Scientist: The target is a zinc finger DksA/TraR C4-type domain-containing protein: MTVAIHQTEAVADEPLELLRGMLAEQFALHTARLAELAVSEGLPDGGEDQHTLDVLATASRQAIRDAARALQRMAEGTYGLCENCHQSIPLGRLRAMPDARYCTRCRPHIGRRRWT

The starting nanobody, numbered sequentially along its chain, is: QVQLQESGGGLVQAGGSLRLSCAASGRTFDLVAMGWFRQAPGKEREFVTAIFLAVEVSNYADSVKGRFTISRDNAKNTAYLQMNSLKPEDTAVYYCAGFSLDDDDDDPGFSYWGQGTQVTVSS

Predicted starting complex, target first:
Amino acid sequence: MTVAIHQTEAVADEPLELLRGMLAEQFALHTARLAELAVSEGLPDGGEDQHTLDVLATASRQAIRDAARALQRMAEGTYGLCENCHQSIPLGRLRAMPDARYCTRCRPHIGRRRWT
Amino acid sequence: QVQLQESGGGLVQAGGSLRLSCAASGRTFDLVAMGWFRQAPGKEREFVTAIFLAVEVSNYADSVKGRFTISRDNAKNTAYLQMNSLKPEDTAVYYCAGFSLDDDDDDPGFSYWGQGTQVTVSS
């Protein structure tokens, strides 16, 4: 007799530890990248890349915020719950995108403002 | 606002150890992570390490892995950087930095910065 673990709120312990490590790595990577981009900020000698630098910096800041939000939600016990419908985000989606905020059904409804 | 104050810098021989402290004050309840950056003379400021305060997870730049350890004491709103097996190339001004999700910051990644503490490693 096997009873699956029922998660009405959050991700189970073993996948959670892996995802936490992935999020910490994402946070550190983008923090380092942003520090490198900030050194180039306001330097006119590379002016043709200003738009590219702005796009990259915006993407890195968003990645940092999303990773930090996910880690904070782990501390609160709400990680892995869709921020719109509050149902569990599939583990496969979290493994591919540890900082996901929304389940697949809610993502088309809410996430339209992501980058272009 | 959050204020950060570093301490513990100084002169040390190669192979030696130092422990840096960073005390946070002010609106510290919004603070999600604390970290350290460093800037050597003539070089770009670089990320060293950060720790999340509520989850106690950390990550390190490759150049310091295995030698540096970040920790925190949430009751004191303080982060610590234990630096072991120091090398002359670790010589830099070390800056404590704070990360908040209350996201109106003007600074990429980290919004709050200490004034820095000098670490000098002699050969």
């Amino acid at each position: 007799m096997t009873v699956a673990i029922h998660q009405t709120e959050a991700v189970a312990d073993e996948p959670l530890e892996l995802l936490r490590g992935m999020l910490a790595e994402q946070f550190a990577l983008h923090t380092a990248r942003l520090a490198e981009l900030a050194v180039s900020e306001g330097l006119p000698d590379g002016g043709e890349d200003q738009h590219t630098l702005d796009v990259l910096a915006t993407a890195s800041r968003q990645a940092i915020r999303d990773a930090a939000r996910a880690l904070q939600r782990m501390a609160e016990g709400t990680y892995g719950l869709c921020e719109n419908c509050h149902q569990s985000i599939p583990l496969g989606r979290l493994r591919a995108m540890p900082d996901a905020r929304y389940c697949t059904r809610c993502r088309p409804h809410i996430g339209r403002r992501r980058w272009t | 606002q959050v204020q950060l104050q570093e301490s513990g810098g100084g002169l040390v021989q190669a192979g030696g150890s130092l422990r840096l402290s960073c005390a946070a004050s002010g609106r510290t309840f919004d603070l999600v992570a604390m970290g350290w950056f460093r800037q050597a003379p003539g070089k770009e400021r670089e990320f060293v390490t950060a720790i999340f305060l509520a989850v106690e997870v950390s990550n390190y730049a490759d150049s310091v892995k295995g030698r540096f350890t970040i920790s925190r004491d949430n009751a004191k709103n303080t982060a610590y950087l234990q630096m072991n097996s120091l090398k002359p190339e670790d010589t830099a001004v070390y800056y404590c930095a704070g990360f908040s999700l209350d996201d109106d910051d003007d600074d990429p990644g980290f919004s709050y910065w200490g004034q820095g503490t000098q670490v000098t490693v002699s050969s």

Colleague: All structures and effects on binding here are computed predictions, not measurements.

Scientist: What does Asp103→Glu/Phe110→Tyr do in the binder's CDR3?

Colleague: It is predicted to be very harmful, so the starting design stays. Asp103 has no steady partner, while Phe110 rests against target Phe27 and Thr31. The mutant cannot be placed reliably on the target. Burying tyrosine's added hydroxyl may be costly, but the two mutations cannot be judged separately.

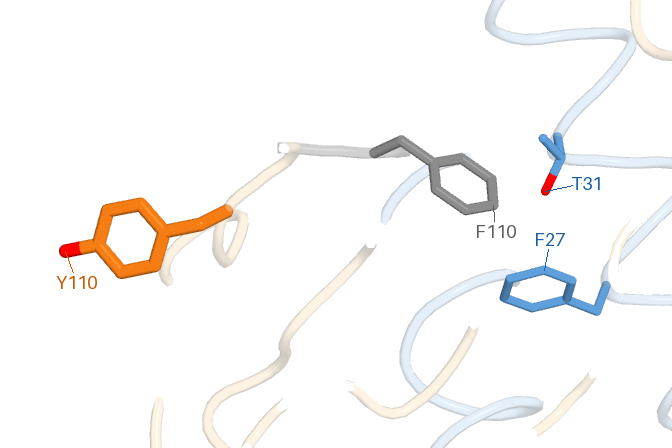
Phe110→Tyr is overlaid on the earlier pose, with the old side chain gray, the new one orange, and target Phe27 and Thr31 blue. These views use one predicted model apiece and draw its polar contacts as dashes; the text follows the consensus of the predictions, so the two can differ.

Scientist: What about Phe52→Arg in CDR2?

Colleague: That mutant is expected to be a far weaker binder and is dropped. Phe52 lies on a nonpolar patch formed by target Phe27, Ala68 and Leu71, and with arginine no convincing complex emerges. The patch probably offers nothing to compensate a buried positive charge.

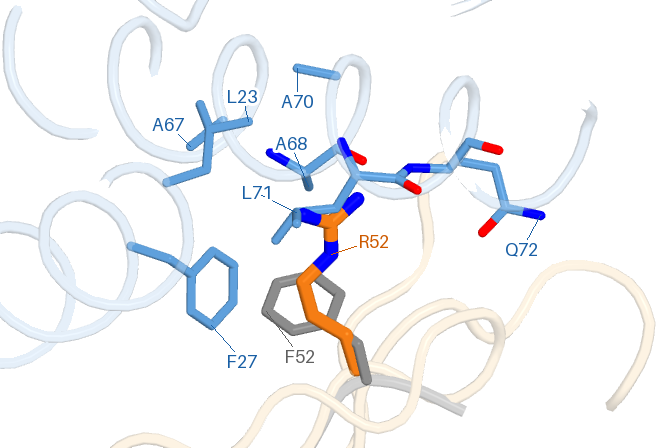
Phe52→Arg is overlaid on the earlier pose near target Phe27, Ala68 and Leu71.

Scientist: And Glu56→Gly, in the same loop?

Colleague: It is predicted to be helpful and gives the new running best. Neither residue touches the target consistently, so the contacts do not explain the gain.

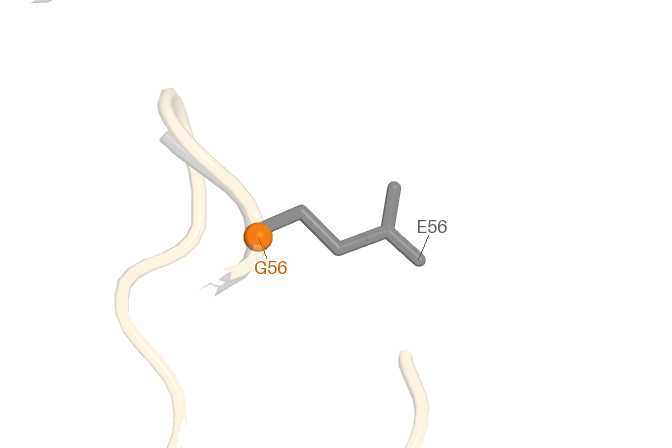
Glu56→Gly is shown with no target residue close enough to draw.

Scientist: With Gly56 in place, how does Ser58→Thr in CDR2 fare?

Colleague: The mutant is predicted to bind more weakly, so serine stays. Both residues only graze target Ala24. Threonine's branched side chain might suit the local backbone less well, but the contacts give no clear reason.

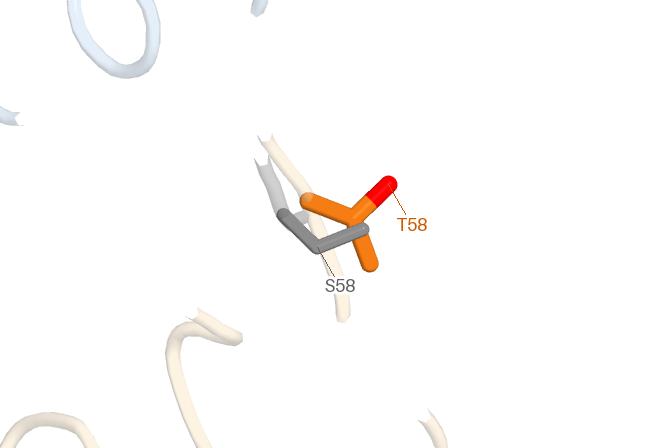
Ser58→Thr is shown without any target residue in drawing range.

Scientist: What happens with Ala33→Val in CDR1?

Colleague: It is predicted to be strongly deleterious and is not kept. Ala33 has no stable target contact, yet the valine mutant has no dependable binding position. The extra methyl groups may crowd neighbouring binder residues, though that is only an inference.

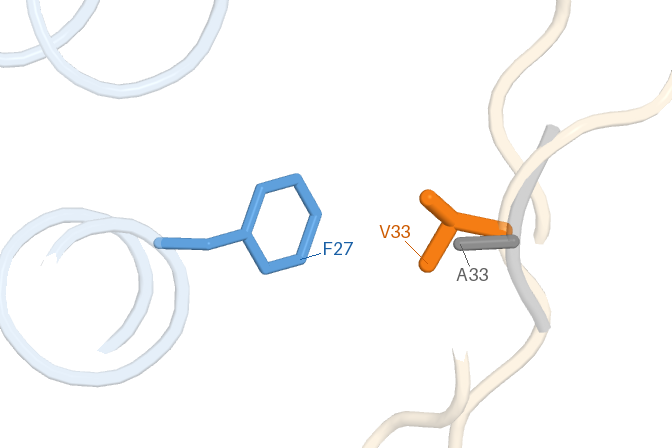
Ala33→Val is overlaid on the earlier pose beside target Phe27.

Scientist: How about Leu101→Trp in CDR3?

Colleague: Binding is predicted to be much weaker, and the running best stands. Leucine contacts target Ala68 and Arg69. Tryptophan keeps both, reaches target Arg65 and hydrogen bonds to Gln72. These contacts do not explain the loss, and they show that touching more of the target need not mean fitting it better.

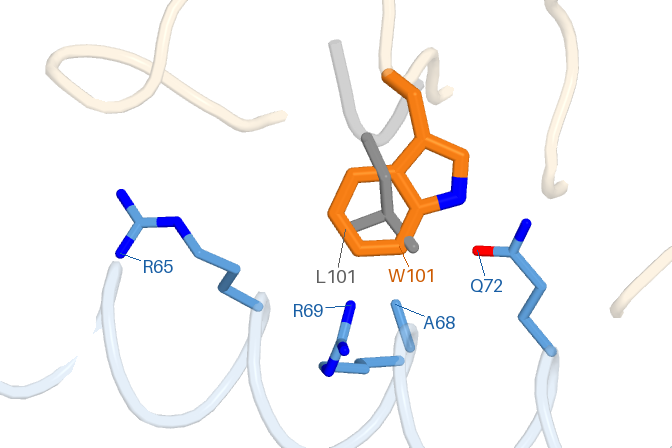
Leu101→Trp is shown with target Arg65, Ala68, Arg69 and Gln72.

Scientist: What does Asp107→Gly do, further along CDR3?

Colleague: This mutant is predicted to bind more tightly and becomes the running best. Asp107 brushes target Arg61 and Arg65, whereas glycine brushes only Arg65. Nearby, binder Asp105 gains a salt bridge with target Arg101, and binder Pro108 leaves target Arg61. Glycine's flexibility may let this acidic loop place its remaining charges better.

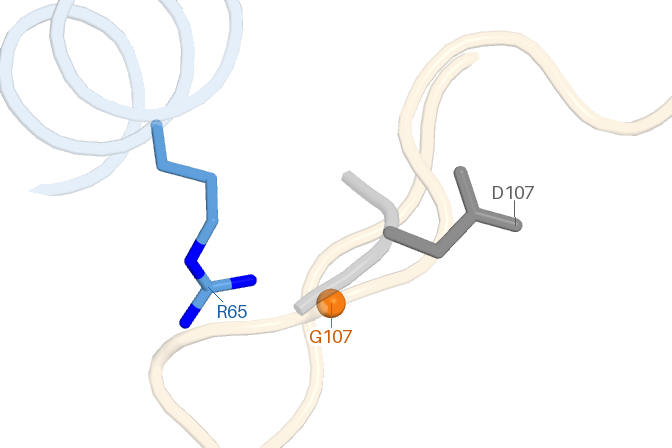
Asp107→Gly is shown near target Arg65, with the old binder overlaid on the new pose.

Scientist: And Leu101→Trp on the design carrying Gly107?

Colleague: It is predicted to be very harmful here too, so it is not kept. Leucine now lies against target Arg65, Ala68 and Arg69, while the tryptophan mutant cannot be positioned with confidence. The large ring seems hard to accommodate in this background.

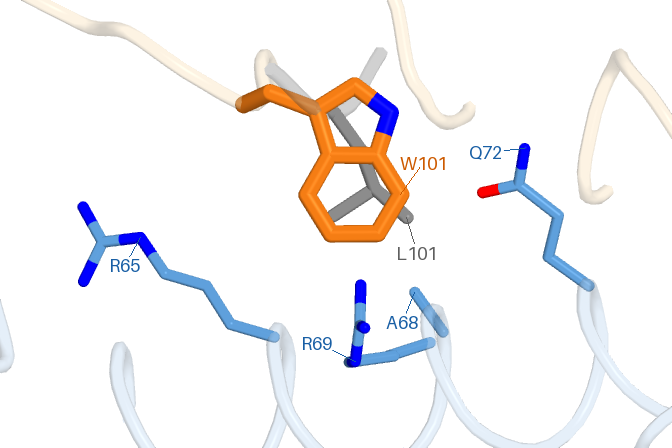
Leu101→Trp appears beside target Arg65, Ala68, Arg69 and Gln72.

Scientist: What about Phe52→Ile/Leu101→Trp, changing CDR2 and CDR3 together?

Colleague: The pair is predicted to be beneficial, and both mutations are carried forward. Ile52 keeps target Phe27 and Ala68 but gives up Leu71, while Trp101 meets Arg65, Ala68 and Arg69 as leucine does.

The whole binder also shifts. Its Ala33 reaches target Phe27, and its framework Phe37 and Phe47 reach target Ala35. Binder Phe47, Val55 and Val57 leave target Ala28, Ala75 and Arg20, respectively. Since positions 52 and 101 both border target Ala68, a smaller nonpolar residue at one may permit a pose that fits a larger residue at the other. No mutant isolates Ile52, so the credit belongs to the pair.

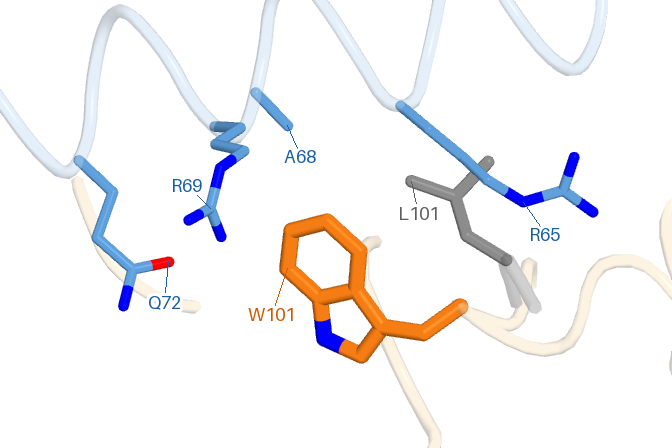
Leu101→Trp is shown with target Arg65, Ala68, Arg69 and Gln72, with the old binder overlaid on the new pose.

Scientist: How does Phe99→Ile, near the start of CDR3, compare?

Colleague: It is expected to be a stronger binder and takes over as the running best. Phenylalanine touches target Leu34, Arg61, Ile64 and Arg65, while isoleucine retains only Ile64. Binder Asp105 settles against target Arg61, although binder Asn59 loses a hydrogen bond to the backbone of target Ala28. The smaller side chain may preserve a nonpolar contact while leaving the arginines more room to engage the loop.

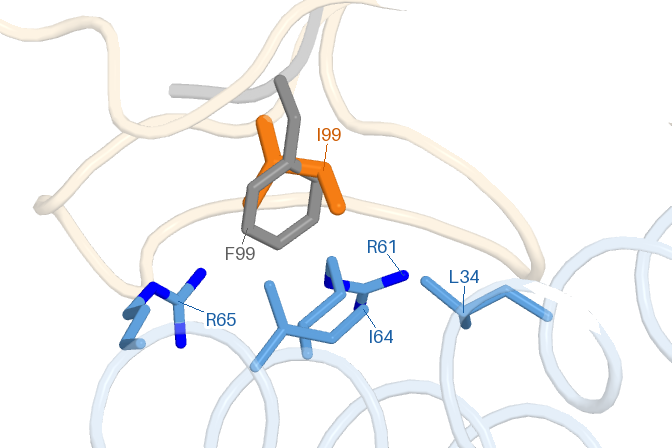
Phe99→Ile is shown among target Leu34, Arg61, Ile64 and Arg65.

Scientist: What follows from Ile99→Tyr/Asp103→Thr, both in CDR3?

Colleague: Much weaker binding is predicted, and neither mutation is kept. In the running best, Ile99 contacts target Ile64 and Asp103 forms a salt bridge with target Arg65. The mutant yields no trustworthy complex. Tyrosine restores bulk and adds a hydroxyl, while threonine removes a charge, and either could contribute.

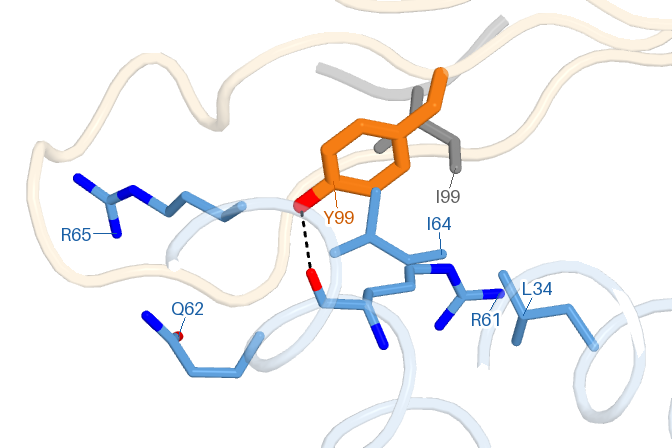
Ile99→Tyr is shown with target Leu34, Arg61, Gln62, Ile64 and Arg65.

Scientist: And Asp103→Glu by itself?

Colleague: That is predicted to be neutral, so aspartate stays. The longer glutamate loses the salt bridge and only skims target Gln62 and Arg65. Binder Trp101 and Asp102 lose backbone hydrogen bonds to target Arg65, and binder Asp105 no longer nestles against target Arg61. In exchange, binder Asp106 forms a salt bridge with Arg61, and binder Asn59 regains its bond to target Ala28. The gains and losses may cancel.

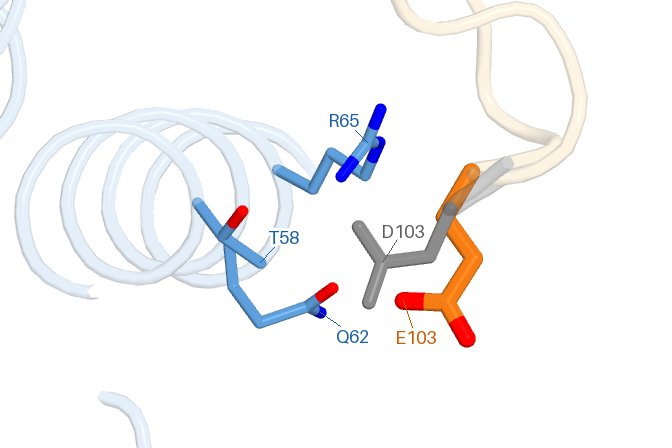
Asp103→Glu is shown with target Thr58, Gln62 and Arg65.

Scientist: What does Asn59→Pro do in CDR2?

Colleague: It is predicted to be deleterious and is set aside. Proline keeps the contacts with target Phe27 and Ala28 but cannot make asparagine's hydrogen bond to Thr31. Binder Phe110 gains contact with that threonine, but binder Phe47 loses target Ala35, and binder Asp105 loses its packing and salt bridge with target Arg61. The lost polar interactions probably matter, and proline may also strain the backbone.

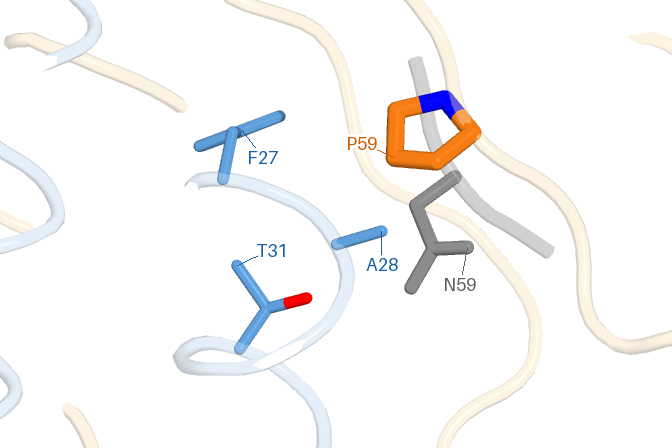
Asn59→Pro is shown with target Phe27, Ala28 and Thr31.

Scientist: How about Ala50→Val/Ile52→Arg, also in CDR2?

Colleague: This is expected to be a far weaker binder, leaving the running best unchanged. Ala50 and Ile52 both lean on target Phe27, and Ile52 also meets Ala68. No reliable arrangement emerges for the mutant. As with Phe52→Arg, a charge on this nonpolar patch is a likely cause, though crowding by valine could contribute.

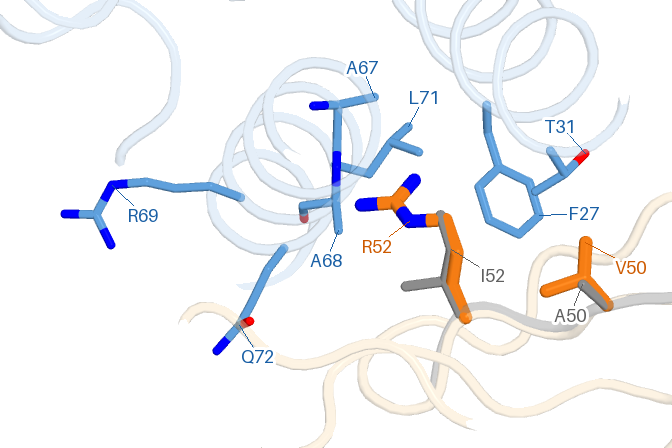
Ala50→Val/Ile52→Arg is overlaid on the earlier pose near target Phe27, Thr31, Ala68 and Leu71.

Scientist: What about Ser111→Thr, near the end of CDR3?

Colleague: It is predicted to be harmless but no improvement, so serine remains. Both residues make only glancing contact with target Arg61, which may explain why an extra methyl is tolerated. Binder Pro108 loses contact with target Leu37 at no evident cost.

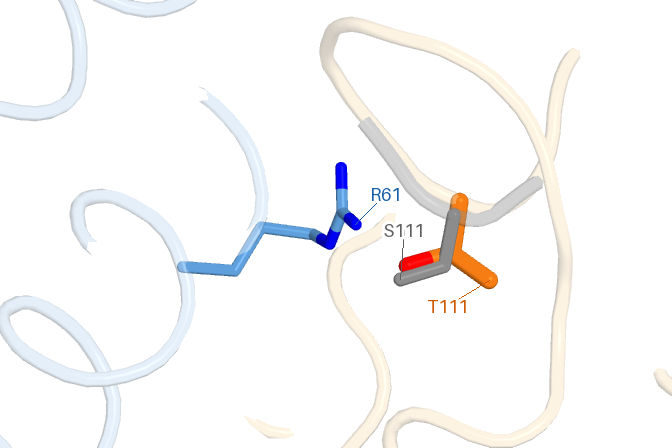
Ser111→Thr is shown beside target Arg61.

Scientist: And Asp103→Asn in that loop?

Colleague: Predicted binding is about the same, and the mutation is not adopted. The uncharged amide gives up aspartate's close contact and salt bridge with target Arg65, merely brushing it. Together with the glutamate mutant, this suggests that the bridge is dispensable, perhaps because other CDR3 groups also engage that arginine.

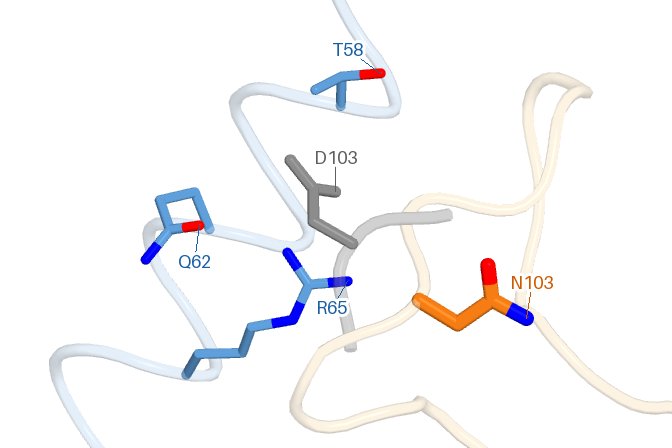
Asp103→Asn is shown with target Thr58, Gln62 and Arg65.

Scientist: What happens with Gly109→Val in CDR3?

Colleague: It is predicted to be strongly harmful, so glycine stays. The Gly109 backbone hydrogen bonds to target Arg61. Valine instead contacts target Leu34, Leu37 and Ala38, and binder Pro108 takes up a backbone bond to Arg61 while leaving Leu37. Binder Asp105 loses its packing and salt bridge with that arginine. The new nonpolar contacts apparently cannot repay the disturbance to the loop.

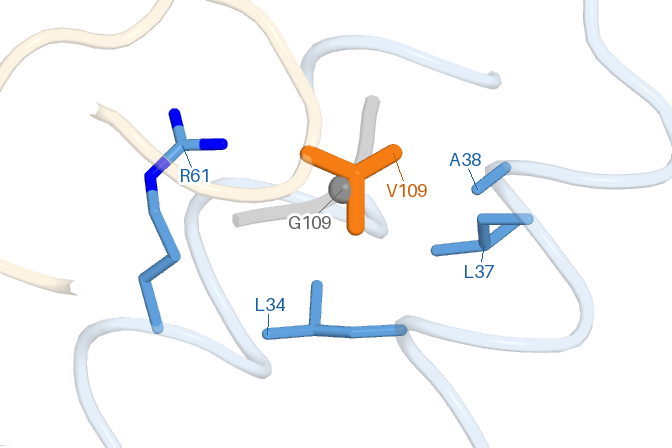
Gly109→Val is shown with target Leu34, Leu37, Ala38 and Arg61.

Scientist: Which design is best overall?

Colleague: The one carrying Phe52→Ile/Glu56→Gly/Phe99→Ile/Leu101→Trp/Asp107→Gly is predicted to bind far more tightly than the start, with a confidently modelled interface. Its sequence is: QVQLQESGGGLVQAGGSLRLSCAASGRTFDLVAMGWFRQAPGKEREFVTAIILAVGVSNYADSVKGRFTISRDNAKNTAYLQMNSLKPEDTAVYYCAGISWDDDDDGPGFSYWGQGTQVTVSS

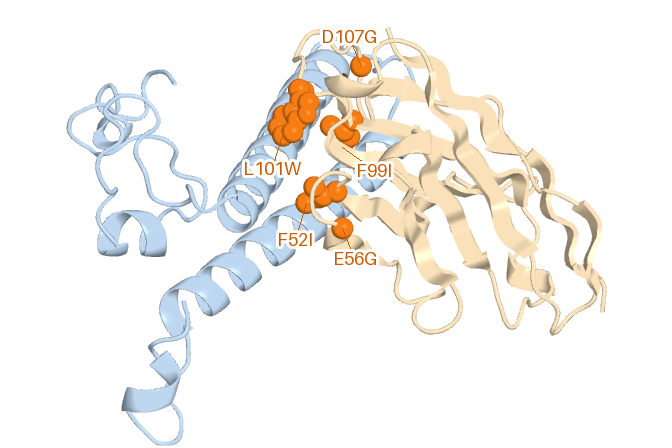
The final complex is shown with the target pale blue, the binder pale orange and the side chains that differ from the start as orange spheres.

Scientist: So what does this target want from a binder?

Colleague: The predictions favor compact nonpolar side chains around target Phe27, supplied by binder Ala33, Ala50 and Ile52, with Asn59 hydrogen bonding to target Thr31. Binder Phe37, Phe47 and Phe110 cover more of that helix, while Val55 and Val57 meet target Leu71. Isoleucine is preferred to phenylalanine at binder position 99, against target Ile64. Binder Trp101 lies across target Arg65, Ala68 and Arg69, but is favored only in combination with Ile52.

They also favor an acidic, flexible CDR3 around target Arg61 and Arg65. Binder Asp105 forms salt bridges with both, the backbone of binder residues 100 to 102 bonds to Arg65, and that of Gly107 and Gly109 bonds to Arg61. Binder positions 103 and 111 tolerate conservative changes, while glycine at 56 and serine at 58 are preferred for reasons the contacts do not reveal.

On the binder, the predictions argue against arginine at 52, valine at 33 or 109, and proline at 59, and more generally against adding bulk just to gain contacts.